Designing a minibinder against a betaproteobacterial ATP-binding protein

The target is an ATP-binding protein from Betaproteobacteria.

Target sequence: MNPPEFERFQGNAQDRGVLFYYAGAFSPPVIAAAADSLKTRLATEDASGPAKRKLFSTFVEMAQNILHYAADTPAADGSPPAPHGAIAVGREDDPGSTGHYWIVCRNPVDQAYVERLACKLDAVRAMSLEQIKQSYREQLRNAEHARTDTISRGAGLGLLTIARDACAPLEYSFTPTTDPSGRTTLFYVKACI

Starting binder sequence: MTKEEARKKHEEILERVRKLKREGTLTAEKQVDYLQRAIRLNEFLDDEDYDKISKQFTAIPKQ

Backbone model:
Amino acid sequence: MNPPEFERFQGNAQDRGVLFYYAGAFSPPVIAAAADSLKTRLATEDASGPAKRKLFSTFVEMAQNILHYAADTPAADGSPPAPHGAIAVGREDDPGSTGHYWIVCRNPVDQAYVERLACKLDAVRAMSLEQIKQSYREQLRNAEHARTDTISRGAGLGLLTIARDACAPLEYSFTPTTDPSGRTTLFYVKACI
Amino acid sequence: MTKEEARKKHEEILERVRKLKREGTLTAEKQVDYLQRAIRLNEFLDDEDYDKISKQFTAIPKQ
Repeated sequence: MNPPEFERFQGNAQDRGVLFYYAGAFSPPVIAAAADSLKTRLATEDASGPAKRKLFSTFVEMAQNILHYAADTPAADGSPPAPHGAIAVGREDDPGSTGHYWIVCRNPVDQAYVERLACKLDAVRAMSLEQIKQSYREQLRNAEHARTDTISRGAGLGLLTIARDACAPLEYSFTPTTDPSGRTTLFYVKACI
Repeated sequence: MTKEEARKKHEEILERVRKLKREGTLTAEKQVDYLQRAIRLNEFLDDEDYDKISKQFTAIPKQ
């Protein structure tokens, strides 16, 4: 990467409205630092308080999803395998969009989970906002009622949080990885906010 | 869940975080998990409550 190449890269990111990008291993310290960085970056945005909160909430849900559900990436140096992925946040410039911001994540997932994950996403995409809110409240009530000191997460509750806050149905896809075994696929999800 | 119930749960989370900070036992894992739980109460909270809890979680004490 020379200076002119970096300037072109930076210009393209700016043209796409990118506000934040992280790619690599996910861990709780990384998530905490990235969340703080995103919050600082959003403080200078001319956006409503609700939009900033929804972006931040969606980031935390996507980051936690990568931490807990991304297929581990083996390390060449003998370090334990770790979950890897990418999250990006940006301004929406599409005049046909109802939202002002986009947030995307991409991570490898075990091929065995693709059908179930797609079914959950399709079910949520078919729900009205009121159905999403009702299902969310029911699942949150059950989770909070059963817990006092335990930090645990229902897998569906994270997806409902993201869908509740999005201004349009979630976009998702699965694409082949470079893994020749075919055991993983790249999962992509986008929320418009 | 009522707005009042959500406020109580939010305050319980904040108090647990404060206690762990005072004891020096707040790990990044616990901080992120409590942040996520608090964020999920947002359906029932106003902007001021949300801002309060998000600031508390992103101000990690030195480990």

All structures and binding effects here are model predictions, and experiments might show something different.

The first variant, Glu43Asp in the binder's second helix, is predicted to be neutral. Glu43 forms salt bridges with target Arg137 and Arg164. Aspartate keeps the charge but is one methylene shorter, and it reaches only Arg164. The link to Arg137 therefore seems dispensable while an acid still pairs with Arg164. The starting design remains the current lead.

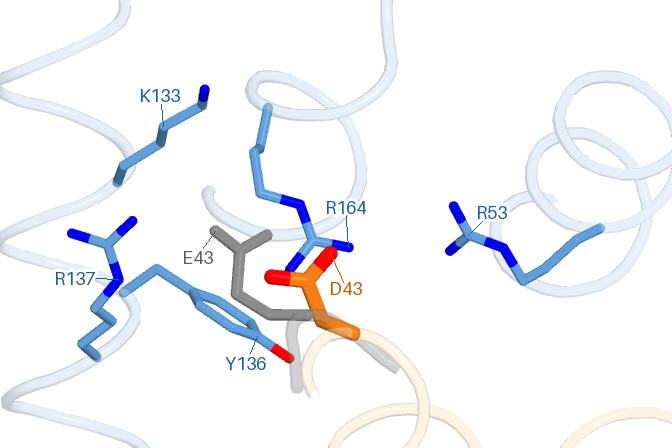
Glu43Asp is shown with the old side chain in gray, the new one in orange and target residues, including Tyr136, Arg137 and Arg164, in blue. These views use one predicted model apiece and draw its polar contacts as dashes; the text counts only contacts that most of the models share.

Asp33Leu, also in the second helix, leaves predicted binding about the same. Asp33 hydrogen-bonds to target Gln64 and rests against Ile151. Leucine gives up the hydrogen bond and lies along the target loop at Asp149, Thr150 and Ile151. The added packing may simply offset the lost polar contact, and the substitution is not kept.

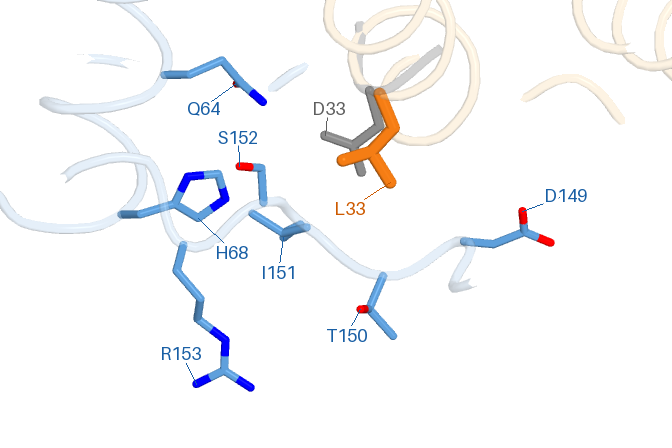
Asp33Leu is shown with target residues including Gln64, Asp149, Thr150 and Ile151.

With Thr58Asp in its third helix, the binder is predicted to bind more tightly. Threonine only grazes target Lys39, whereas aspartate forms a salt bridge with it. Giving that positive side chain a negative partner is the likely source of the gain. This variant becomes the current lead.

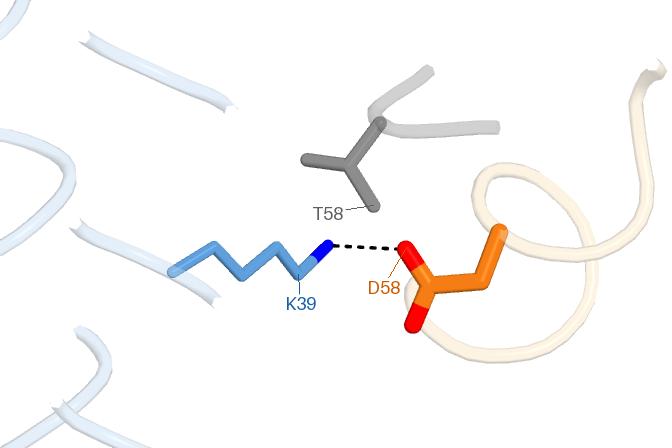
Thr58Asp is shown beside target Lys39, with the old binder laid onto the new pose.

Ala28Leu/Glu43Asn, at opposite ends of the second helix, is disfavored by the calculation. Leu28 meets the same target prolines as alanine, Pro28 and Pro29, although binder Val32 loses contact with Pro28. Asn43 still touches target Arg164 and makes a backbone hydrogen bond with it, but lacks glutamate's salt bridges to Arg137 and Arg164 and its packing against Tyr136. The lost charge is a plausible cause, though the two substitutions cannot be separated. Neither is kept.

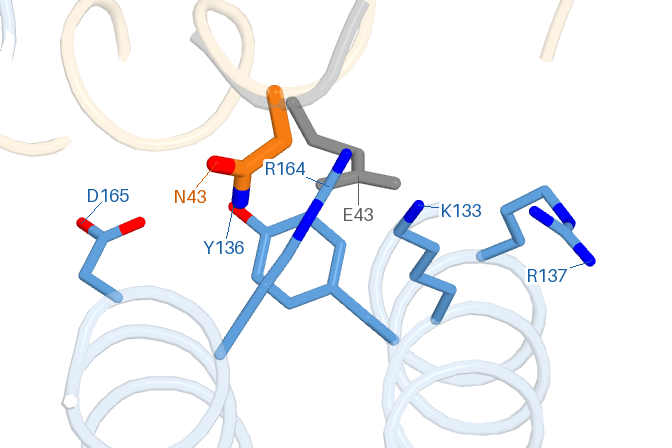
Glu43Asn is shown with target residues including Tyr136, Arg137, Arg164 and Asp165.

His10Arg, in the first helix, is predicted to be deleterious. Neither histidine nor arginine makes a lasting contact with the target here. Elsewhere, binder Tyr50 picks up target Lys52, and binder Ser54 settles against target Lys39. These contacts do not explain the result, and His10 stays.

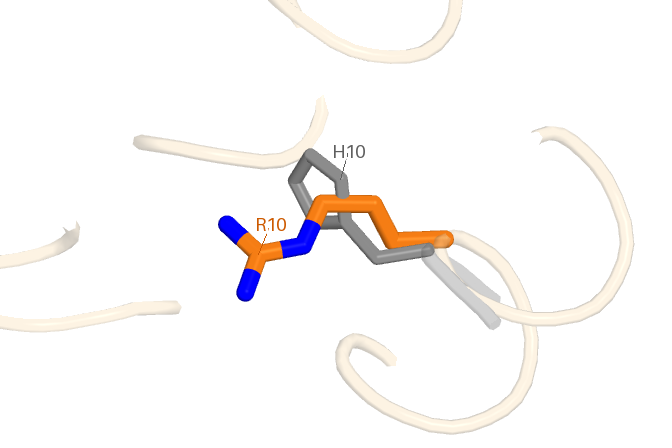
His10Arg is shown with no target residue close enough to draw.

The calculation is indifferent to Gln31Lys in the second helix. Glutamine has only a glancing contact with target Ala32, while lysine forms a salt bridge with target Asp36. A new ion pair need not bring a net gain, perhaps because both charges give up favorable interactions with water to form it. The current lead is unchanged.

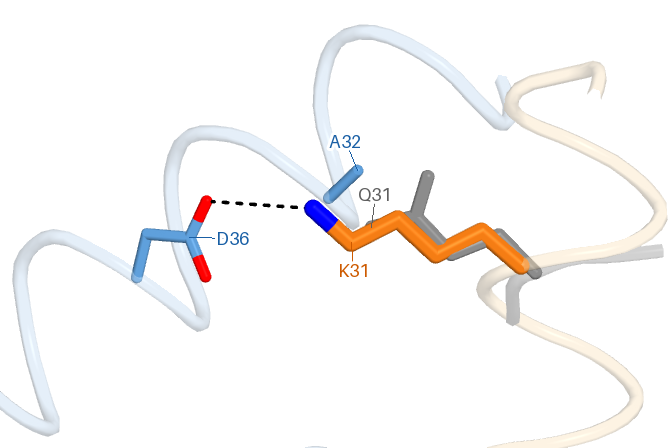
Gln31Lys is shown with target Ala32 and Asp36.

The variant with Tyr50Trp in the third helix is predicted to bind more weakly. Tyrosine lies against target Arg53, and the larger indole reaches Phe56 as well. Other contacts adjust: binder Arg37 gains a salt bridge to target Glu144 and binder Ser54 a backbone hydrogen bond with target Lys39, but binder Asp58 comes close to the similarly charged target Asp36. Accommodating the bulkier ring may cost more than its extra packing returns. Tyr50 is retained.

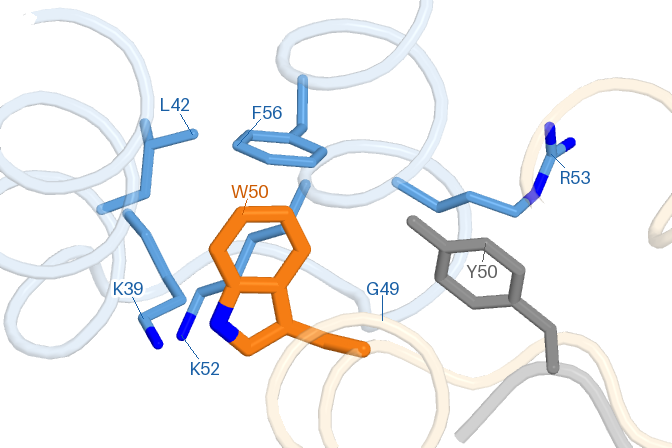
Tyr50Trp is shown with target residues including Lys52, Arg53 and Phe56, with the old binder laid onto the new pose.

Ser54Asn, one turn further along the third helix, is predicted to be neutral. Serine scarcely reaches target Lys39, and the longer asparagine hydrogen-bonds to it. That bond may be worth little more than the bonds to water it replaces. The substitution is not carried forward.

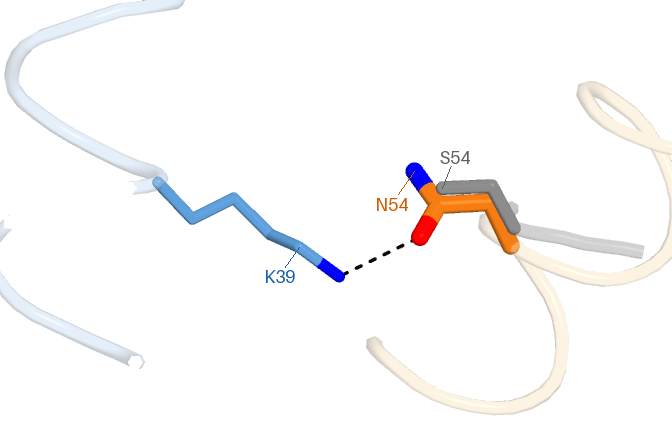
Ser54Asn is shown beside target Lys39.

Lys9Arg/Gln31Lys, spanning the first and second helices, makes no appreciable difference to predicted binding. Lys9 lies against target Glu144 and forms a salt bridge with it. Arginine preserves the bridge but brings its positive charge near target Arg147. Binder Lys31 this time only brushes target Asp36, which suggests that its earlier salt bridge is easily lost. The current lead stands.

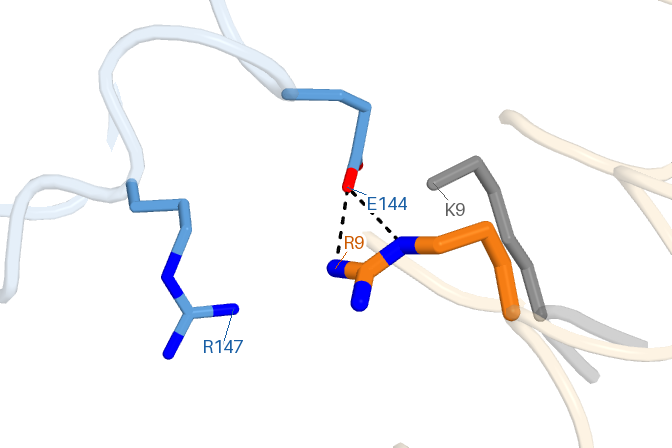
Lys9Arg is shown with target Glu144 and Arg147.

Leu35Ala/Glu43Gly, in the second helix, is predicted to be deleterious. Leu35 covers the hydrophobic target residues Phe56 and Val60, which alanine is too short to hold. Glycine at position 43 forfeits the salt bridges to target Arg137 and Arg164 and most of the contact with Tyr136. Binder Val32 also loses target Pro28. The lost nonpolar packing, the lost charge pairing or both could be responsible, and the variant is dropped.

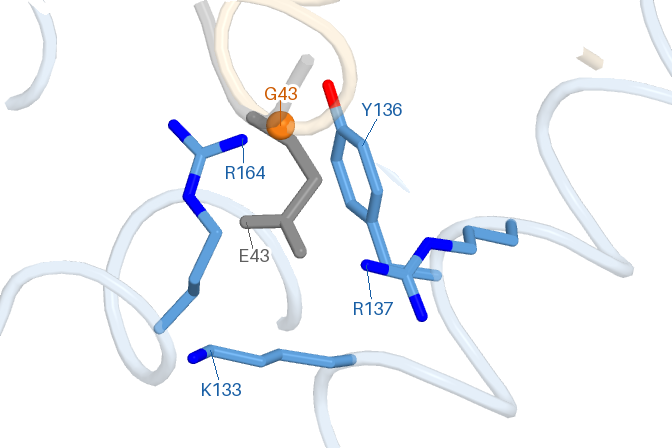
Glu43Gly is shown with target Lys133, Tyr136, Arg137 and Arg164.

Asp33Asn, in the second helix, is favored by the calculation. In the current lead, Asp33 sits near target Asp149, placing two negative charges together. Asparagine has a similar shape without the charge, and it hydrogen-bonds to target Gln64 and rests on Ile151. Binder Met1 also gains contact with target Arg141 and Glu144, and binder Gln36 with target Val60. Leucine removed the same charge from the starting design without benefit, so the advantage may lie in relieving repulsion while still offering a hydrogen bond. This variant, carrying Asn33 and Asp58, becomes the current lead.

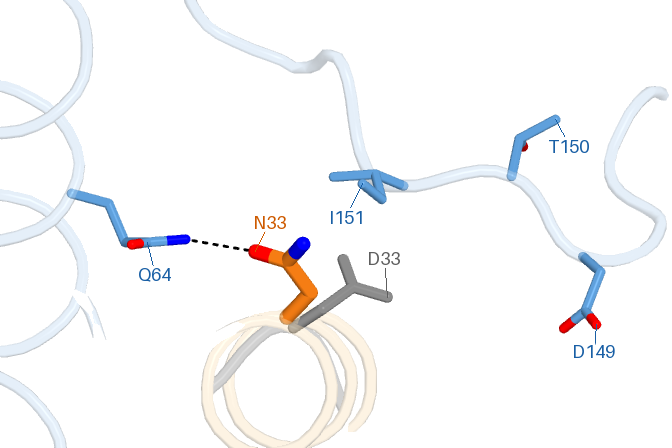
Asp33Asn is shown with target Gln64, Asp149, Thr150 and Ile151.

With Leu41Gly in the second helix, the binder is predicted to bind much more weakly. Leucine presses against target Glu144, whereas glycine makes only faint contact with Tyr136 and Leu140. The whole binder shifts, so that its Met1 leaves target Arg141 and Glu144 and its Asn33 leaves target Ile151. Glycine removes bulk and tends to destabilize helices, so Leu41 probably helps hold the binding surface in position. The leucine stays.

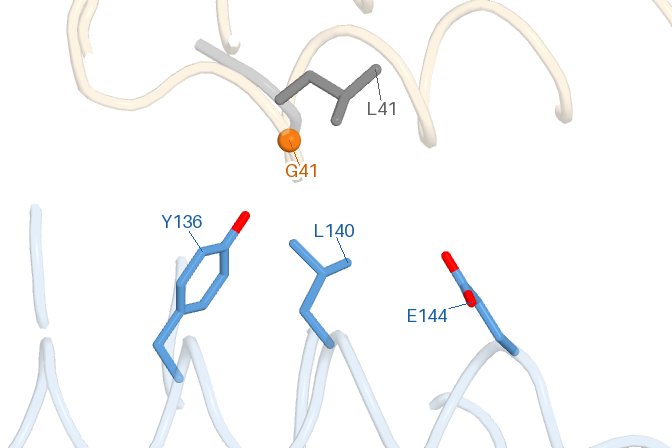
Leu41Gly is shown with target Tyr136, Leu140 and Glu144.

Arg22Lys, in the first helix, is neither favored nor disfavored by the calculation. Both side chains are positive, and neither engages the target consistently, which fits the lack of effect. Binder Asn33 loses its packing against target Ile151 at no evident cost. The current lead keeps Arg22.

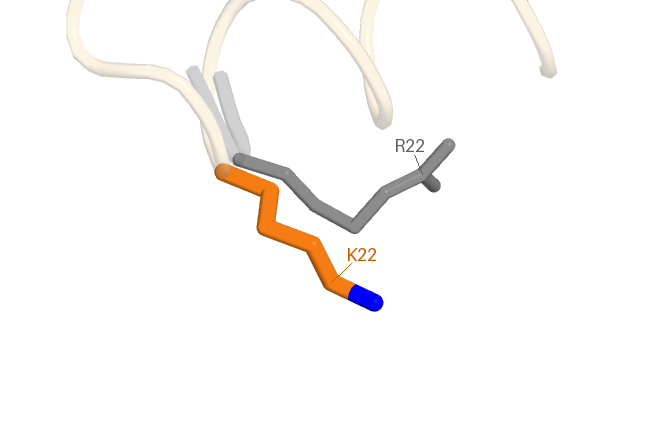
Arg22Lys is shown with no target residue near enough to appear.

Lys9Arg, now made alone in the first helix, is predicted to be neutral. Like lysine, arginine lies against target Glu144 and pairs with its charge, and it adds a hydrogen bond to that residue's backbone. However, it again approaches target Arg147, and binder Met1 loses target Arg141. The gains and losses may cancel, and Lys9 is retained.

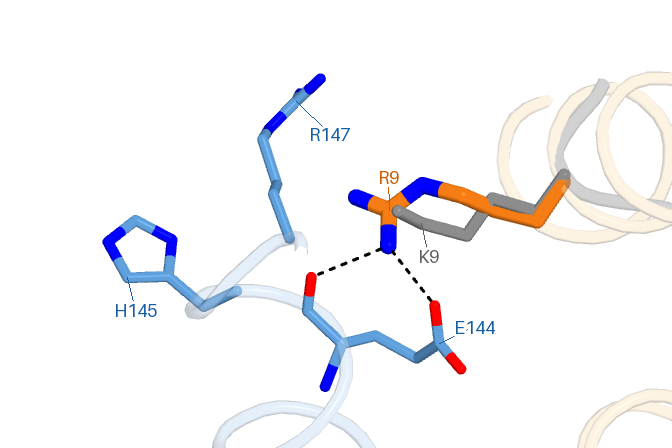
Lys9Arg is shown with target Glu144, His145 and Arg147.

The calculation disfavors Asp47His in the third helix. Aspartate forms a salt bridge with target Arg53. Histidine still hydrogen-bonds to that arginine and lies against it, but is mostly uncharged at neutral pH. Charge pairing thus appears to matter more here than contact alone, and Asp47 stays.

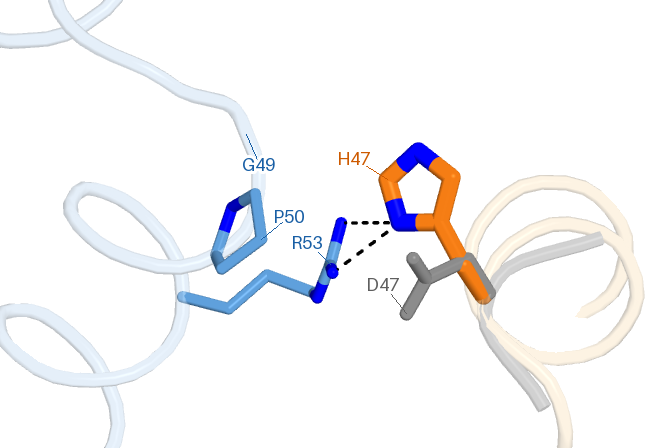
Asp47His is shown with target Gly49, Pro50 and Arg53.

Gln31His/Ser54Leu, in the second and third helices, is predicted to be beneficial. Gln31 only skims target Ala32, and histidine makes no persistent target contact. Ser54, which hydrogen-bonds to target Lys39 in the current lead, gives way to a leucine that sits against target Phe56. Binder Asp47 and Tyr50 gain contacts with target Arg53, and binder Arg40 with target Tyr136, while some packing is lost, including that of binder Ile39 on target Val60. Covering the phenylalanine with a nonpolar side chain is an appealing explanation, but neither substitution is tested alone. Both pass into the current lead.

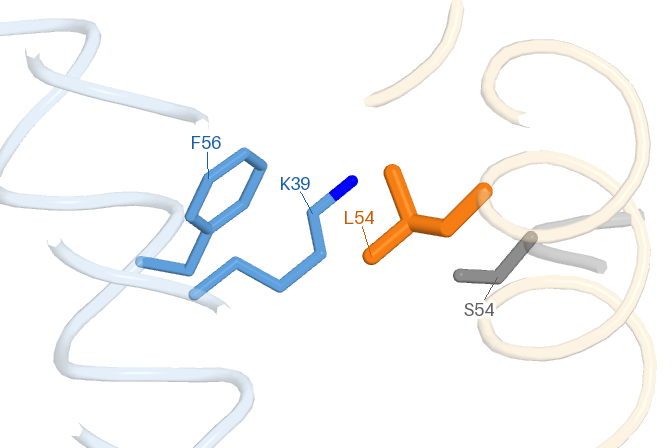
Ser54Leu is shown with target Lys39 and Phe56.

Gln36Lys, in the middle of the second helix, is predicted to be strongly deleterious. Glutamine fits against target Val60, Glu61 and Gln64, hydrogen-bonding to Glu61 and Gln64. With lysine, no reliable arrangement of the complex emerges, so its contacts cannot be described. Although Glu61 is acidic, the site probably needs a compact amide that can both donate and accept hydrogen bonds, whereas lysine is longer and can only donate. Gln36 is retained.

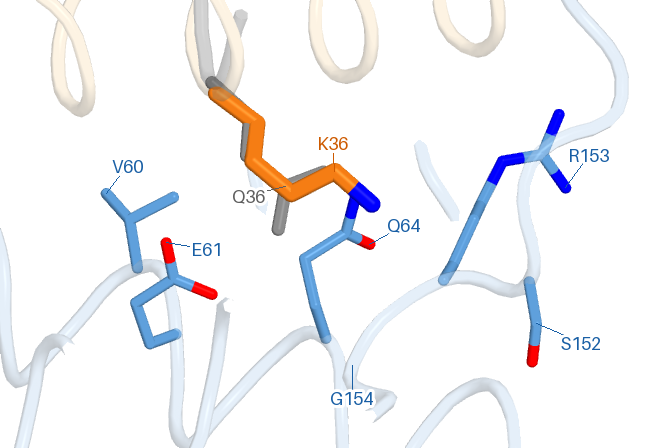
Gln36Lys is shown with target residues including Val60, Glu61 and Gln64.

The best design overall is Gln31His/Asp33Asn/Ser54Leu/Thr58Asp, which is predicted to bind much more tightly than the starting binder.

Final binder sequence: MTKEEARKKHEEILERVRKLKREGTLTAEKHVNYLQRAIRLNEFLDDEDYDKILKQFDAIPKQ

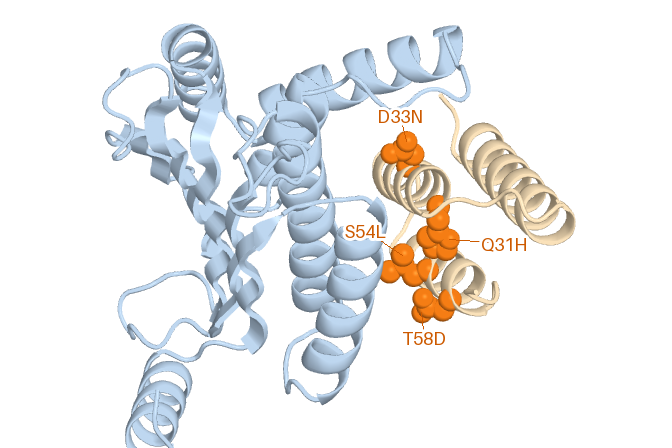
The final complex is shown with the target in pale blue, the binder in pale orange and the side chains that differ from the start as orange spheres.

Against this target, the predictions favor a binder whose second helix carries most of the interface. At its center, glutamine at position 36 hydrogen-bonds to target Glu61 and Gln64. A neutral amide is preferred at position 33, near target Gln64 and Asp149, and leucine suits position 41, against target Leu140 and Glu144. Position 43 accepts either acid opposite target Arg164, and both variants lacking that charge are disfavored, though each carries a second substitution. Binder Val32, Ile39 and Phe44 add packing, and binder Arg40 pairs with target Glu61, but these roles rest on modelled contacts alone.

On the third helix, the predictions favor aspartates at positions 47 and 58, facing target Arg53 and Lys39, and tyrosine over tryptophan at position 50. They are also consistent with nonpolar cover for target Phe56 from binder Leu35 and Leu54, although that evidence comes from paired substitutions.

The changes they advise against are lysine at position 36 and glycine at position 41 above all, followed by histidine at 47, tryptophan at 50, an acid at 33 and, for unclear reasons, arginine at 10. Extra polar contacts from positions 9, 31 and 54 bring no predicted gain, so a new hydrogen bond or salt bridge is not in itself evidence of a better design.